The target is the proteasome lid subunit RPN8/RPN11 of Paenibacillus, a protein with a Jab1/MPN metalloenzyme (JAMM) motif. Its site combines a largely hydrophobic helix face with neighboring loops and strands.

Target sequence: MTTFACISIRQSVLRQLQHYCCDKLPLESCGLLFGAQAVAGEAAGTPLITRFVPIDNIAEDPKRRFVMQPQQLISALYNQTRGGDDGDALLGIAHAHPAGAAVPSREDLASLWHTLPSHWILSAAGHQEGSPPQLRAYRYSREGGDVIAQPLVIRIVPGT

Starting binder, a helical miniprotein of 81 residues: MSRRRRRRMRRILRKKMRRIEEAADSMSLSELMRFVLRILDEFMEEAEDKGLDTEEAFEEFSEAAFRFMEEWGPRQFRRER

This is the structural model for those sequences.
């Protein structure tokens, strides 16, 4: 038996992510997640997400697909590297499924982003019935020629 | 930016993109992104030095880099199989 790896996120960032994704419904929203990789002195070496950068979705069918706006994407990556000591690592990508489950699609698994440490999917499938959104995080890995989504345990860090 | 200046910018951009294209197959995603951003620095410096519209240059670079990475991603995925 294997235990799932963990990923941490600040509570304020999680709320920002949830609010942004819900505000964009019924369109898929997307963005980048930055933060600190495991550092010396941290137990278990769990990465910590400290920043969410929302990026406009410019897909032709934005209710069902997302394409991050290229200039915003490159700008976010560029600013991160030029921030000096604040140069967080890119730890993941987030997007919403307005009507679907919080499960990666075949396109998600085959995308440019498949090698990132984490992939966050917010599902609003029960939103019109008053159900709260569901958030899942995954790490993708290659298993026998296929890409497999392995769940990550989300840990919320209170206090910002 | 004039049509002549835009053609000059695109010629410079193509040279920068060729460096990315030639190096990318030996890189991880994080290595590629760092390299793309380094080349972006060089491109923006050259555009400024040559009096090109730097906002348009950034937009054109971003579009070209994004298109390349979208093609590179599936190719990298197949290689990892």
């Amino acid at each position: 038996m294997t235990t799932f790896a963990c990923i941490s996120i600040r509570q304020s960032v999680l709320r920002q992510l949830q609010h942004y994704c819900c505000d964009k419904l019924p369109l898929e929203s997307c963005g980048l997640l930055f933060g600190a990789q495991a550092v010396a002195g941290e137990a278990a070496g769990t990465p910590l997400i400290t920043r969410f950068v929302p990026i406009d979705n410019i897909a032709e069918d934005p209710k069902r697909r997302f394409v991050m706006q290229p200039q915003q994407l490159i700008s976010a990556l560029y600013n991160q590297t030029r921030g000096g000591d604040d140069g967080d690592a890119l730890l993941g990508i987030a997007h919403a499924h307005p009507a679907g489950a919080a499960v990666p699609s075949r396109e998600d698994l085959a995308s440019l982003w498949h090698t990132l440490p984490s992939h966050w999917i917010l599902s609003a499938a029960g939103h019109q019935e008053g159900s709260p959104p569901q958030l899942r995080a995954y790490r993708y890995s290659r298993e026998g020629g296929d890409v497999i989504a392995q769940p990550l345990v989300i840990r919320i860090v209170p206090g910002t | 930016m004039s049509r002549r200046r835009r053609r000059r910018m695109r010629r410079i951009l193509r040279k920068k993109m060729r460096r990315i294209e030639e190096a990318a197959d030996s890189m991880s995603l994080s290595e590629l992104m760092r390299f793309v951003l380094r080349i972006l620095d060089e491109f923006m410096e050259e555009a400024e030095d040559k009096g090109l519209d730097t906002e348009e240059a950034f937009e054109e670079f971003s579009e070209a880099a994004f298109r390349f990475m979208e093609e590179w991603g599936p190719r990298q995925f197949r290689r990892e199989r």

All structures and outcomes here come from computation, not measurement. Each step makes swaps in the incumbent, the best binder so far.

## Step 1: F77L and R81Q

Near the binder's C terminus, Phe77 rests on target Val147 and Arg81 on target Arg142. What do F77L and R81Q do?

Predicted binding is greatly improved, and both swaps enter the incumbent. Binder Leu77 keeps Val147 and adds target Ala110, His114 and Arg142, with a backbone hydrogen bond to the last. Gln81 makes no lasting contact. Leucine probably fits this patch better than a ring, though neither swap is tested alone.

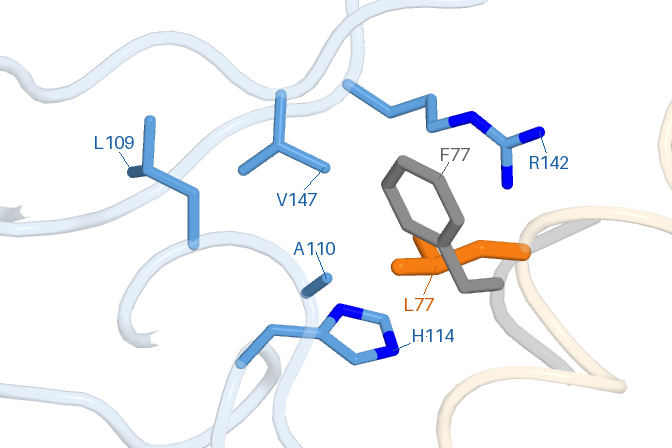
F77L, old side chain gray and new orange, with target Ala110, His114, Arg142 and Val147 in blue. The close-ups each come from a single predicted structure, whose polar contacts are dashed; the text follows the consensus of the predictions, so the two can differ.

## Step 2: L37W and E80D

Binder Leu37, in helix 2, lies against target Leu77, Tyr78 and Thr81, while Glu80 in the binder's tail forms a salt bridge with target Arg142. How do L37W and E80D fare?

Predicted affinity falls sharply. Trp37 reaches target Ile74 and hydrogen-bonds to Thr81, but Asp80 only grazes Arg142, and binder Leu29 and Ser62 lose contacts. The bulky indole may shift the binder out of place.

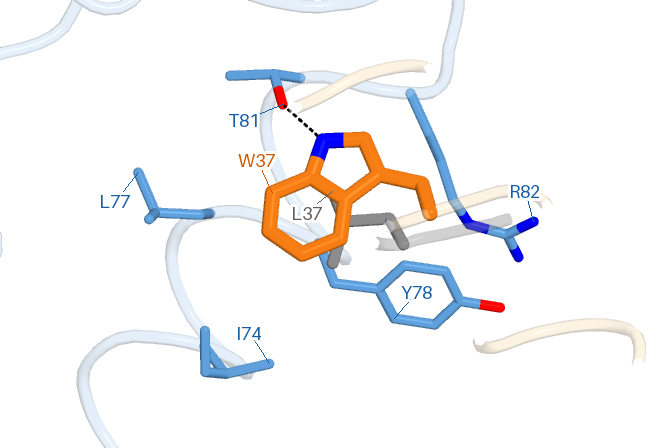
L37W beside target Ile74, Leu77, Tyr78 and Thr81.

## Step 3: A64G and G73N

In binder helix 3, Ala64 has no stable target contact and Gly73 brushes target Leu112 and His114. Do A64G and G73N matter?

The pair is predicted to impair binding severely. The variant cannot be placed reliably, so contacts offer no explanation. Glycine may loosen the helix, or asparagine may crowd the target loop.

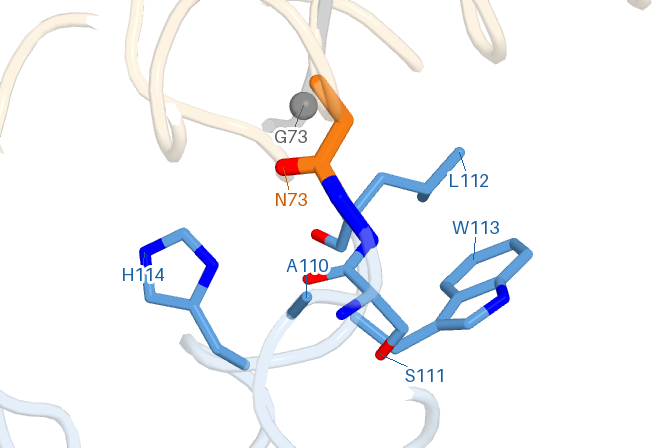
G73N near target Leu112, Trp113 and His114.

## Step 4: M9L and E59K

Binder Met9, in helix 1, has no regular target partner. Binder Glu59, in helix 3, meets target Gln71 through packing and a backbone hydrogen bond. What follows from M9L and E59K?

Predicted binding is essentially unchanged, and the incumbent stays. Leu9 remains unengaged, and Lys59 touches Gln71 without the bond. Charge here seems to matter little, plausibly because the partner is neutral.

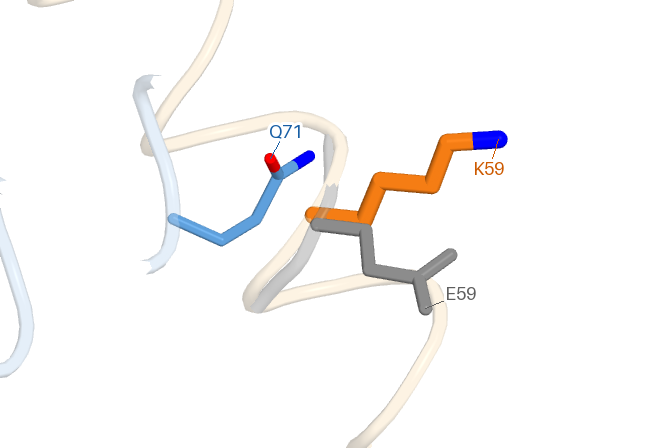
E59K next to target Gln71.

## Step 5: D41S and E80Q

Binder Asp41, in helix 2, packs against and hydrogen-bonds to target Tyr78, while binder Glu80 pairs with target Arg142. What happens with D41S and E80Q?

There is a large fall in predicted affinity. Ser41 scarcely reaches Tyr78, and Gln80 trades the salt bridge for hydrogen bonds. Serine is probably too short to replace the carboxylate at the tyrosine, although either swap could contribute.

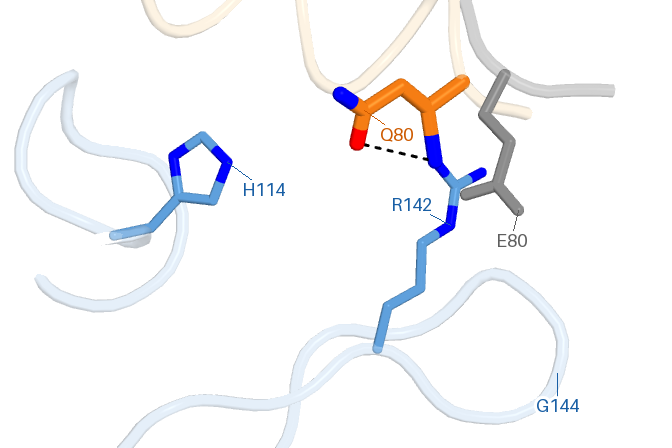
E80Q with target His114, Arg142 and Gly144.

## Step 6: D41W and E63T

Binder Asp41 bonds to target Tyr78, and binder Glu63, in helix 3, touches target Pro70 and hydrogen-bonds to Gln71. Where do D41W and E63T lead?

Predicted binding is much reduced. Thr63 keeps the Gln71 bond but leaves Pro70, and Trp41 merely skims target Tyr78 and Arg82. A big ring appears to be a poor substitute for a well-placed hydrogen bond acceptor.

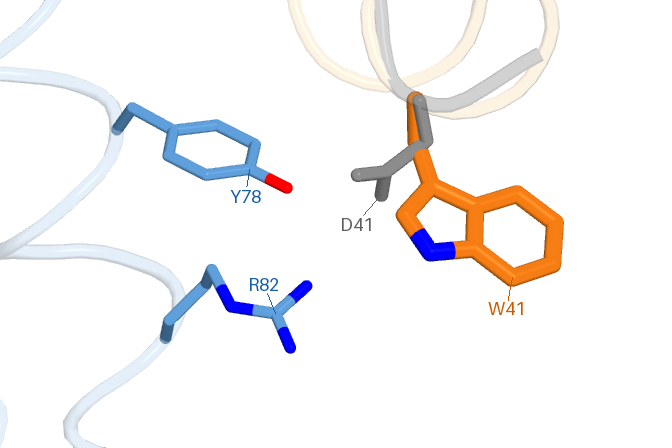
D41W facing target Tyr78 and Arg82.

## Step 7: F58L and S62A

In binder helix 3, Phe58 covers target Gln71, Ile74 and Ser75, and Ser62 sits against target Pro70, Gln71 and Ile74. What is the effect of F58L and S62A?

Predicted affinity drops steeply, and no dependable bound arrangement emerges. Both swaps shrink side chains facing the target helix, so lost packing is a plausible cause, but their shares cannot be separated.

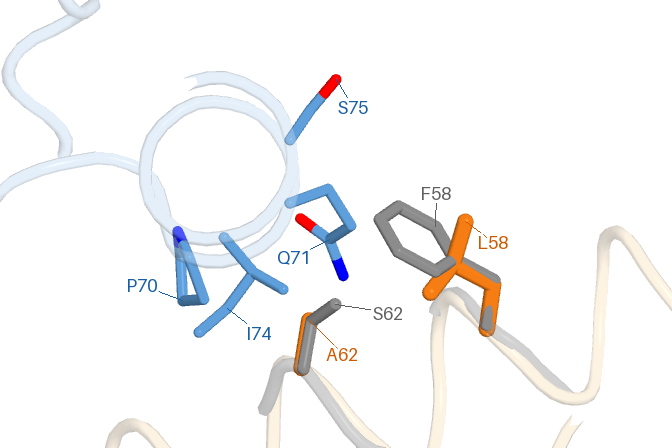
F58L and S62A, overlaid on the incumbent's pose, with target Pro70, Gln71, Ile74 and Ser75.

## Step 8: D41M and P74M

Binder Asp41 engages target Tyr78, whereas binder Pro74, in helix 3, hardly meets target Ala110. How does the design respond to D41M and P74M?

These swaps are predicted to impair binding heavily, and the binder's position becomes uncertain. Every replacement of Asp41 has accompanied a large loss, which suggests its hydrogen bond matters, though each came with another swap.

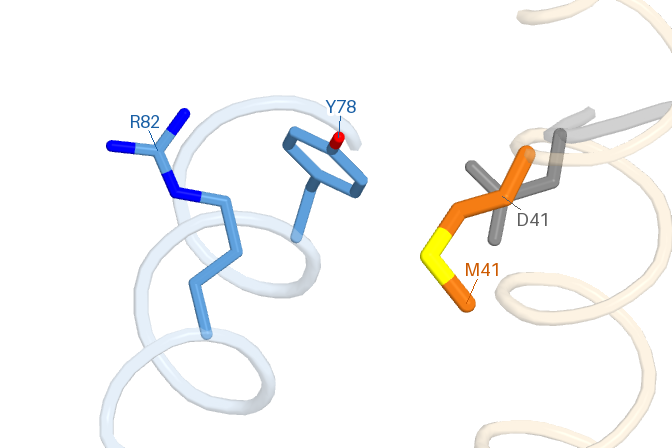
D41M near target Tyr78 and Arg82.

## Step 9: L37P and F66Y

Binder Leu37 contacts target Leu77, Tyr78 and Thr81, and binder Phe66, in helix 3, lies on target Val67, Pro70 and Leu73. What comes of L37P and F66Y?

Predicted binding holds about level, and neither swap is kept. Pro37 retains leucine's partners, Tyr66 adds a hydrogen bond to the backbone of target Met68, and binder Phe58 leaves target Ser75. Proline usually strains a helix, so either it is tolerated here or the new bond offsets the cost.

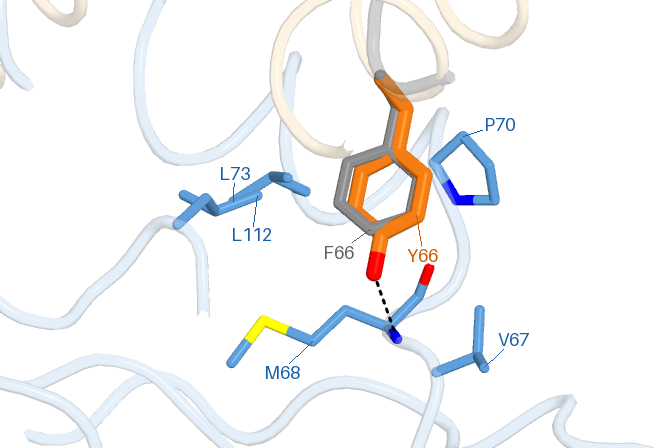
F66Y among target Val67, Met68, Pro70 and Leu73.

## Step 10: L77M and R78H

Binder Leu77 nestles among target Ala110, His114, Arg142 and Val147, while its neighbor Arg78 just grazes Arg142. What do L77M and R78H bring?

Predicted affinity falls a long way. Met77 keeps Ala110, His114 and the backbone bond but stops packing against Arg142 and Val147. His78 has no persistent contact, and binder Ser62 loses target Pro70. Branched leucine may fill this patch better than linear methionine.

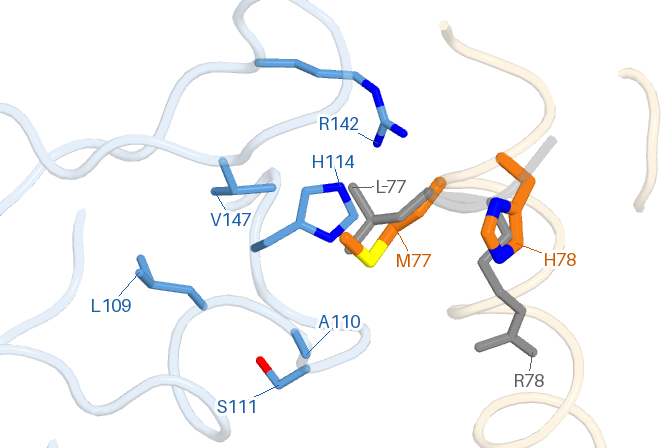
L77M and R78H with target Ala110, His114, Arg142 and Val147.

## Step 11: L40I and F58W

Binder Leu40, in helix 2, leans on target Tyr78, and binder Phe58 on target Gln71, Ile74 and Ser75. How do L40I and F58W compare?

Predicted binding is strongly reduced. Ile40 makes only glancing contact, Trp58 exchanges Gln71 for Tyr78, and binder Ser62 again loses target Pro70. Both positions remain hydrophobic, so shape is the likely problem.

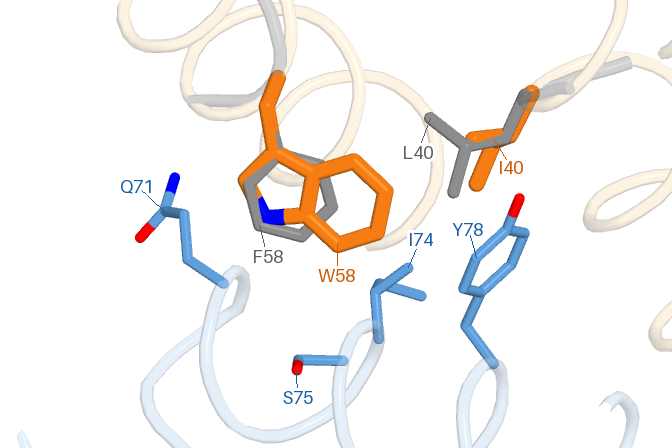
F58W and L40I against target Gln71, Ile74, Ser75 and Tyr78.

## Step 12: M33I and R34A

In binder helix 2, Met33 touches target Leu77 and Leu90, while Arg34 has no consistent partner. What results from M33I and R34A?

Predicted affinity rises, and this variant becomes the incumbent. Ile33 touches only target Leu77 and Ala34 stays unengaged, so contacts do not explain the gain. Isoleucine's lower flexibility or alanine's preference for helices might help.

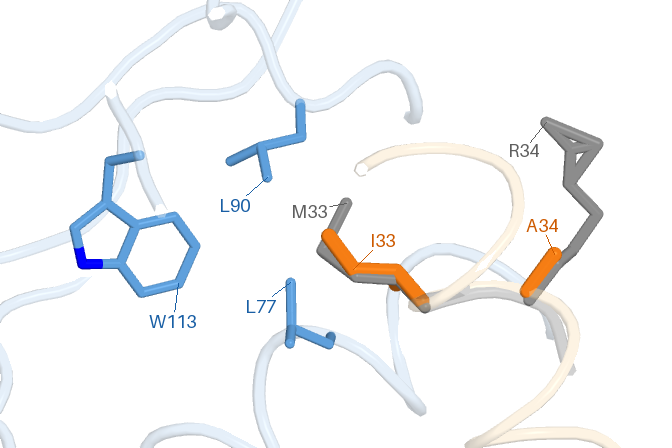
M33I and R34A with target Leu77, Leu90 and Trp113.

## Step 13: L29E and E59Q

Binder Leu29, in helix 2, rests against target Trp113 and Leu116, and binder Glu59 against target Gln71. What changes with L29E and E59Q?

Binding is predicted to be greatly impaired. Gln59 preserves the Gln71 contacts. Glu29 keeps Trp113 but leaves Leu116 and hydrogen-bonds to target Thr115, while binder Ile33 moves from target Leu77 to Trp113. A charge on this hydrophobic patch probably costs more than the new bonds repay.

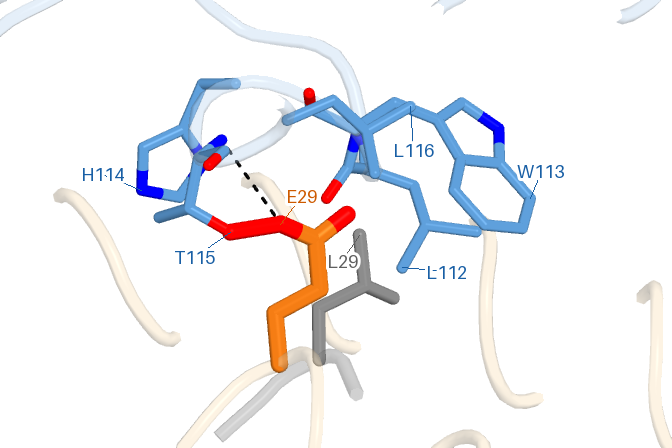
L29E beside target Trp113, Thr115 and Leu116.

## Step 14: F66Y and E80G

Binder Phe66 covers target Val67, Pro70 and Leu73, and binder Glu80 forms its salt bridge with target Arg142. What do F66Y and E80G amount to?

Predicted affinity hardly moves, so the incumbent stands. Tyr66 adds target Met68 and Leu112, bonding to the Met68 backbone, while Gly80 nearly loses Arg142. The salt bridge may be dispensable, or the tyrosine may compensate.

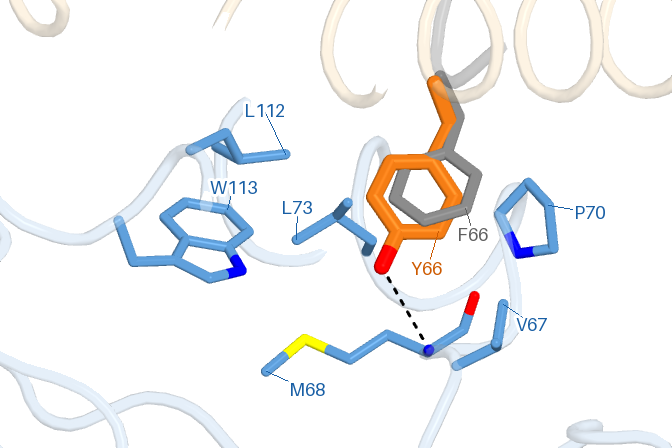
F66Y with target Val67, Met68, Pro70, Leu73 and Leu112.

## Step 15: E59K and E80G

Binder Glu59 and Glu80 meet target Gln71 and Arg142, respectively. What if E59K and E80G are combined?

Predicted binding is again about unchanged, and neither is adopted. Lys59 still touches Gln71, but the backbone bond and the salt bridge are both gone, suggesting that neither contributes much.

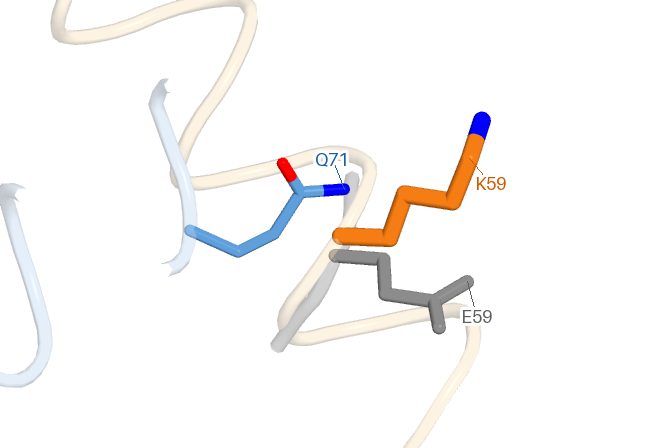
E59K alongside target Gln71.

## Step 16: L40F and E80Q

Binder Leu40 abuts target Tyr78, and binder Glu80 pairs with target Arg142. How do L40F and E80Q turn out?

The variant roughly matches the incumbent in predicted affinity and does not replace it. Phe40 spans target Ile74 and Tyr78, Gln80 rests on Arg142, and binder Phe58 loses target Ser75. Position 40 seems to accept a larger hydrophobe that stays on Tyr78.

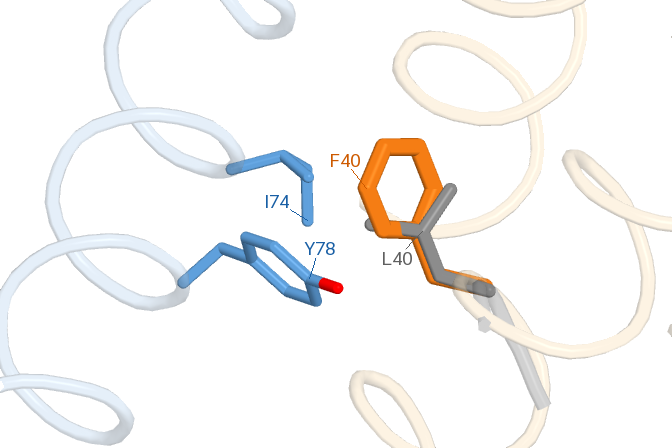
L40F against target Ile74 and Tyr78.

## Step 17: F66M and P74M

Binder Phe66 sits on target Val67, Pro70 and Leu73, and binder Pro74 brushes target Ala110. What is the result of F66M and P74M?

Predicted binding stays much the same, and the incumbent remains. Met66 keeps Pro70 and Leu73, Met74 has no lasting contact, and binder Glu70 gains target Leu112. Position 66 apparently does not require a ring.

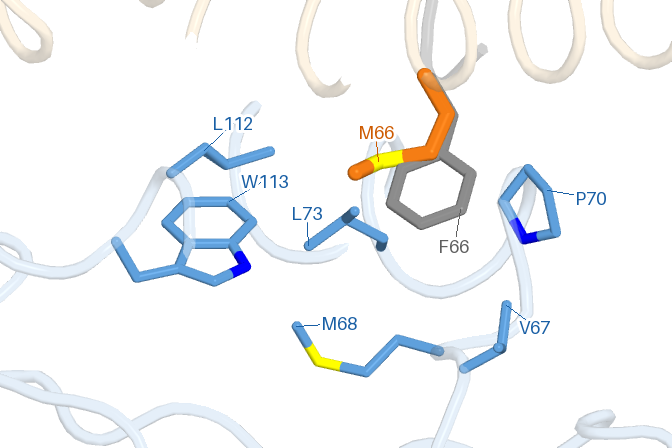
F66M near target Val67, Pro70, Leu73 and Leu112.

## What this target wants

The best design carries F77L, R81Q, M33I and R34A. Its predicted binding is greatly improved over the start, and its interface is modelled with confidence.

Final sequence: MSRRRRRRMRRILRKKMRRIEEAADSMSLSELIAFVLRILDEFMEEAEDKGLDTEEAFEEFSEAAFRFMEEWGPRQLRREQ

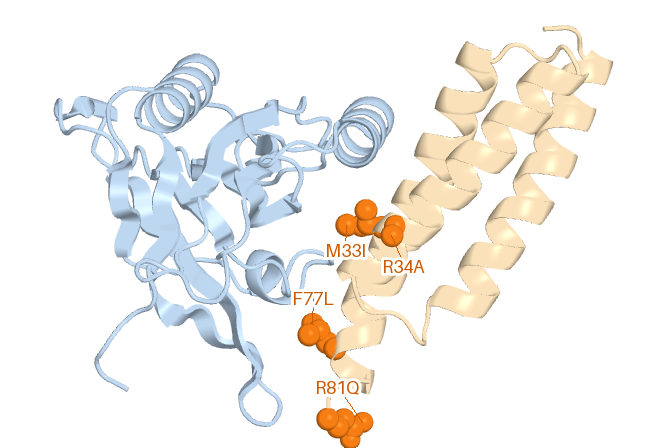
The final complex, with the target pale blue, the binder pale orange and side chains that differ from the start as orange spheres.

The predictions favor closely fitted hydrophobic side chains with a few polar partners. In binder helix 2, that means leucine at 29 for target Trp113 and Leu116, compact nonpolar residues at 33 and 37 for target Leu77, and leucine or phenylalanine at 40 beside a hydrogen-bonding aspartate at 41 for target Tyr78.

In binder helix 3, they favor Phe58 and Ser62 over target Gln71 and Ile74, and phenylalanine, tyrosine or methionine at 66 over target Pro70 and Leu73. Leucine at binder position 77 suits the patch formed by target Ala110, His114 and Val147. The charges at binder positions 59 and 80 appear optional.

Because the swaps come in pairs, the cautions are inferences. The predictions argue against a charge at binder position 29, tryptophan at 37 or 58, replacing Asp41, trimming 58 and 62 together, and combining glycine at 64 with asparagine at 73.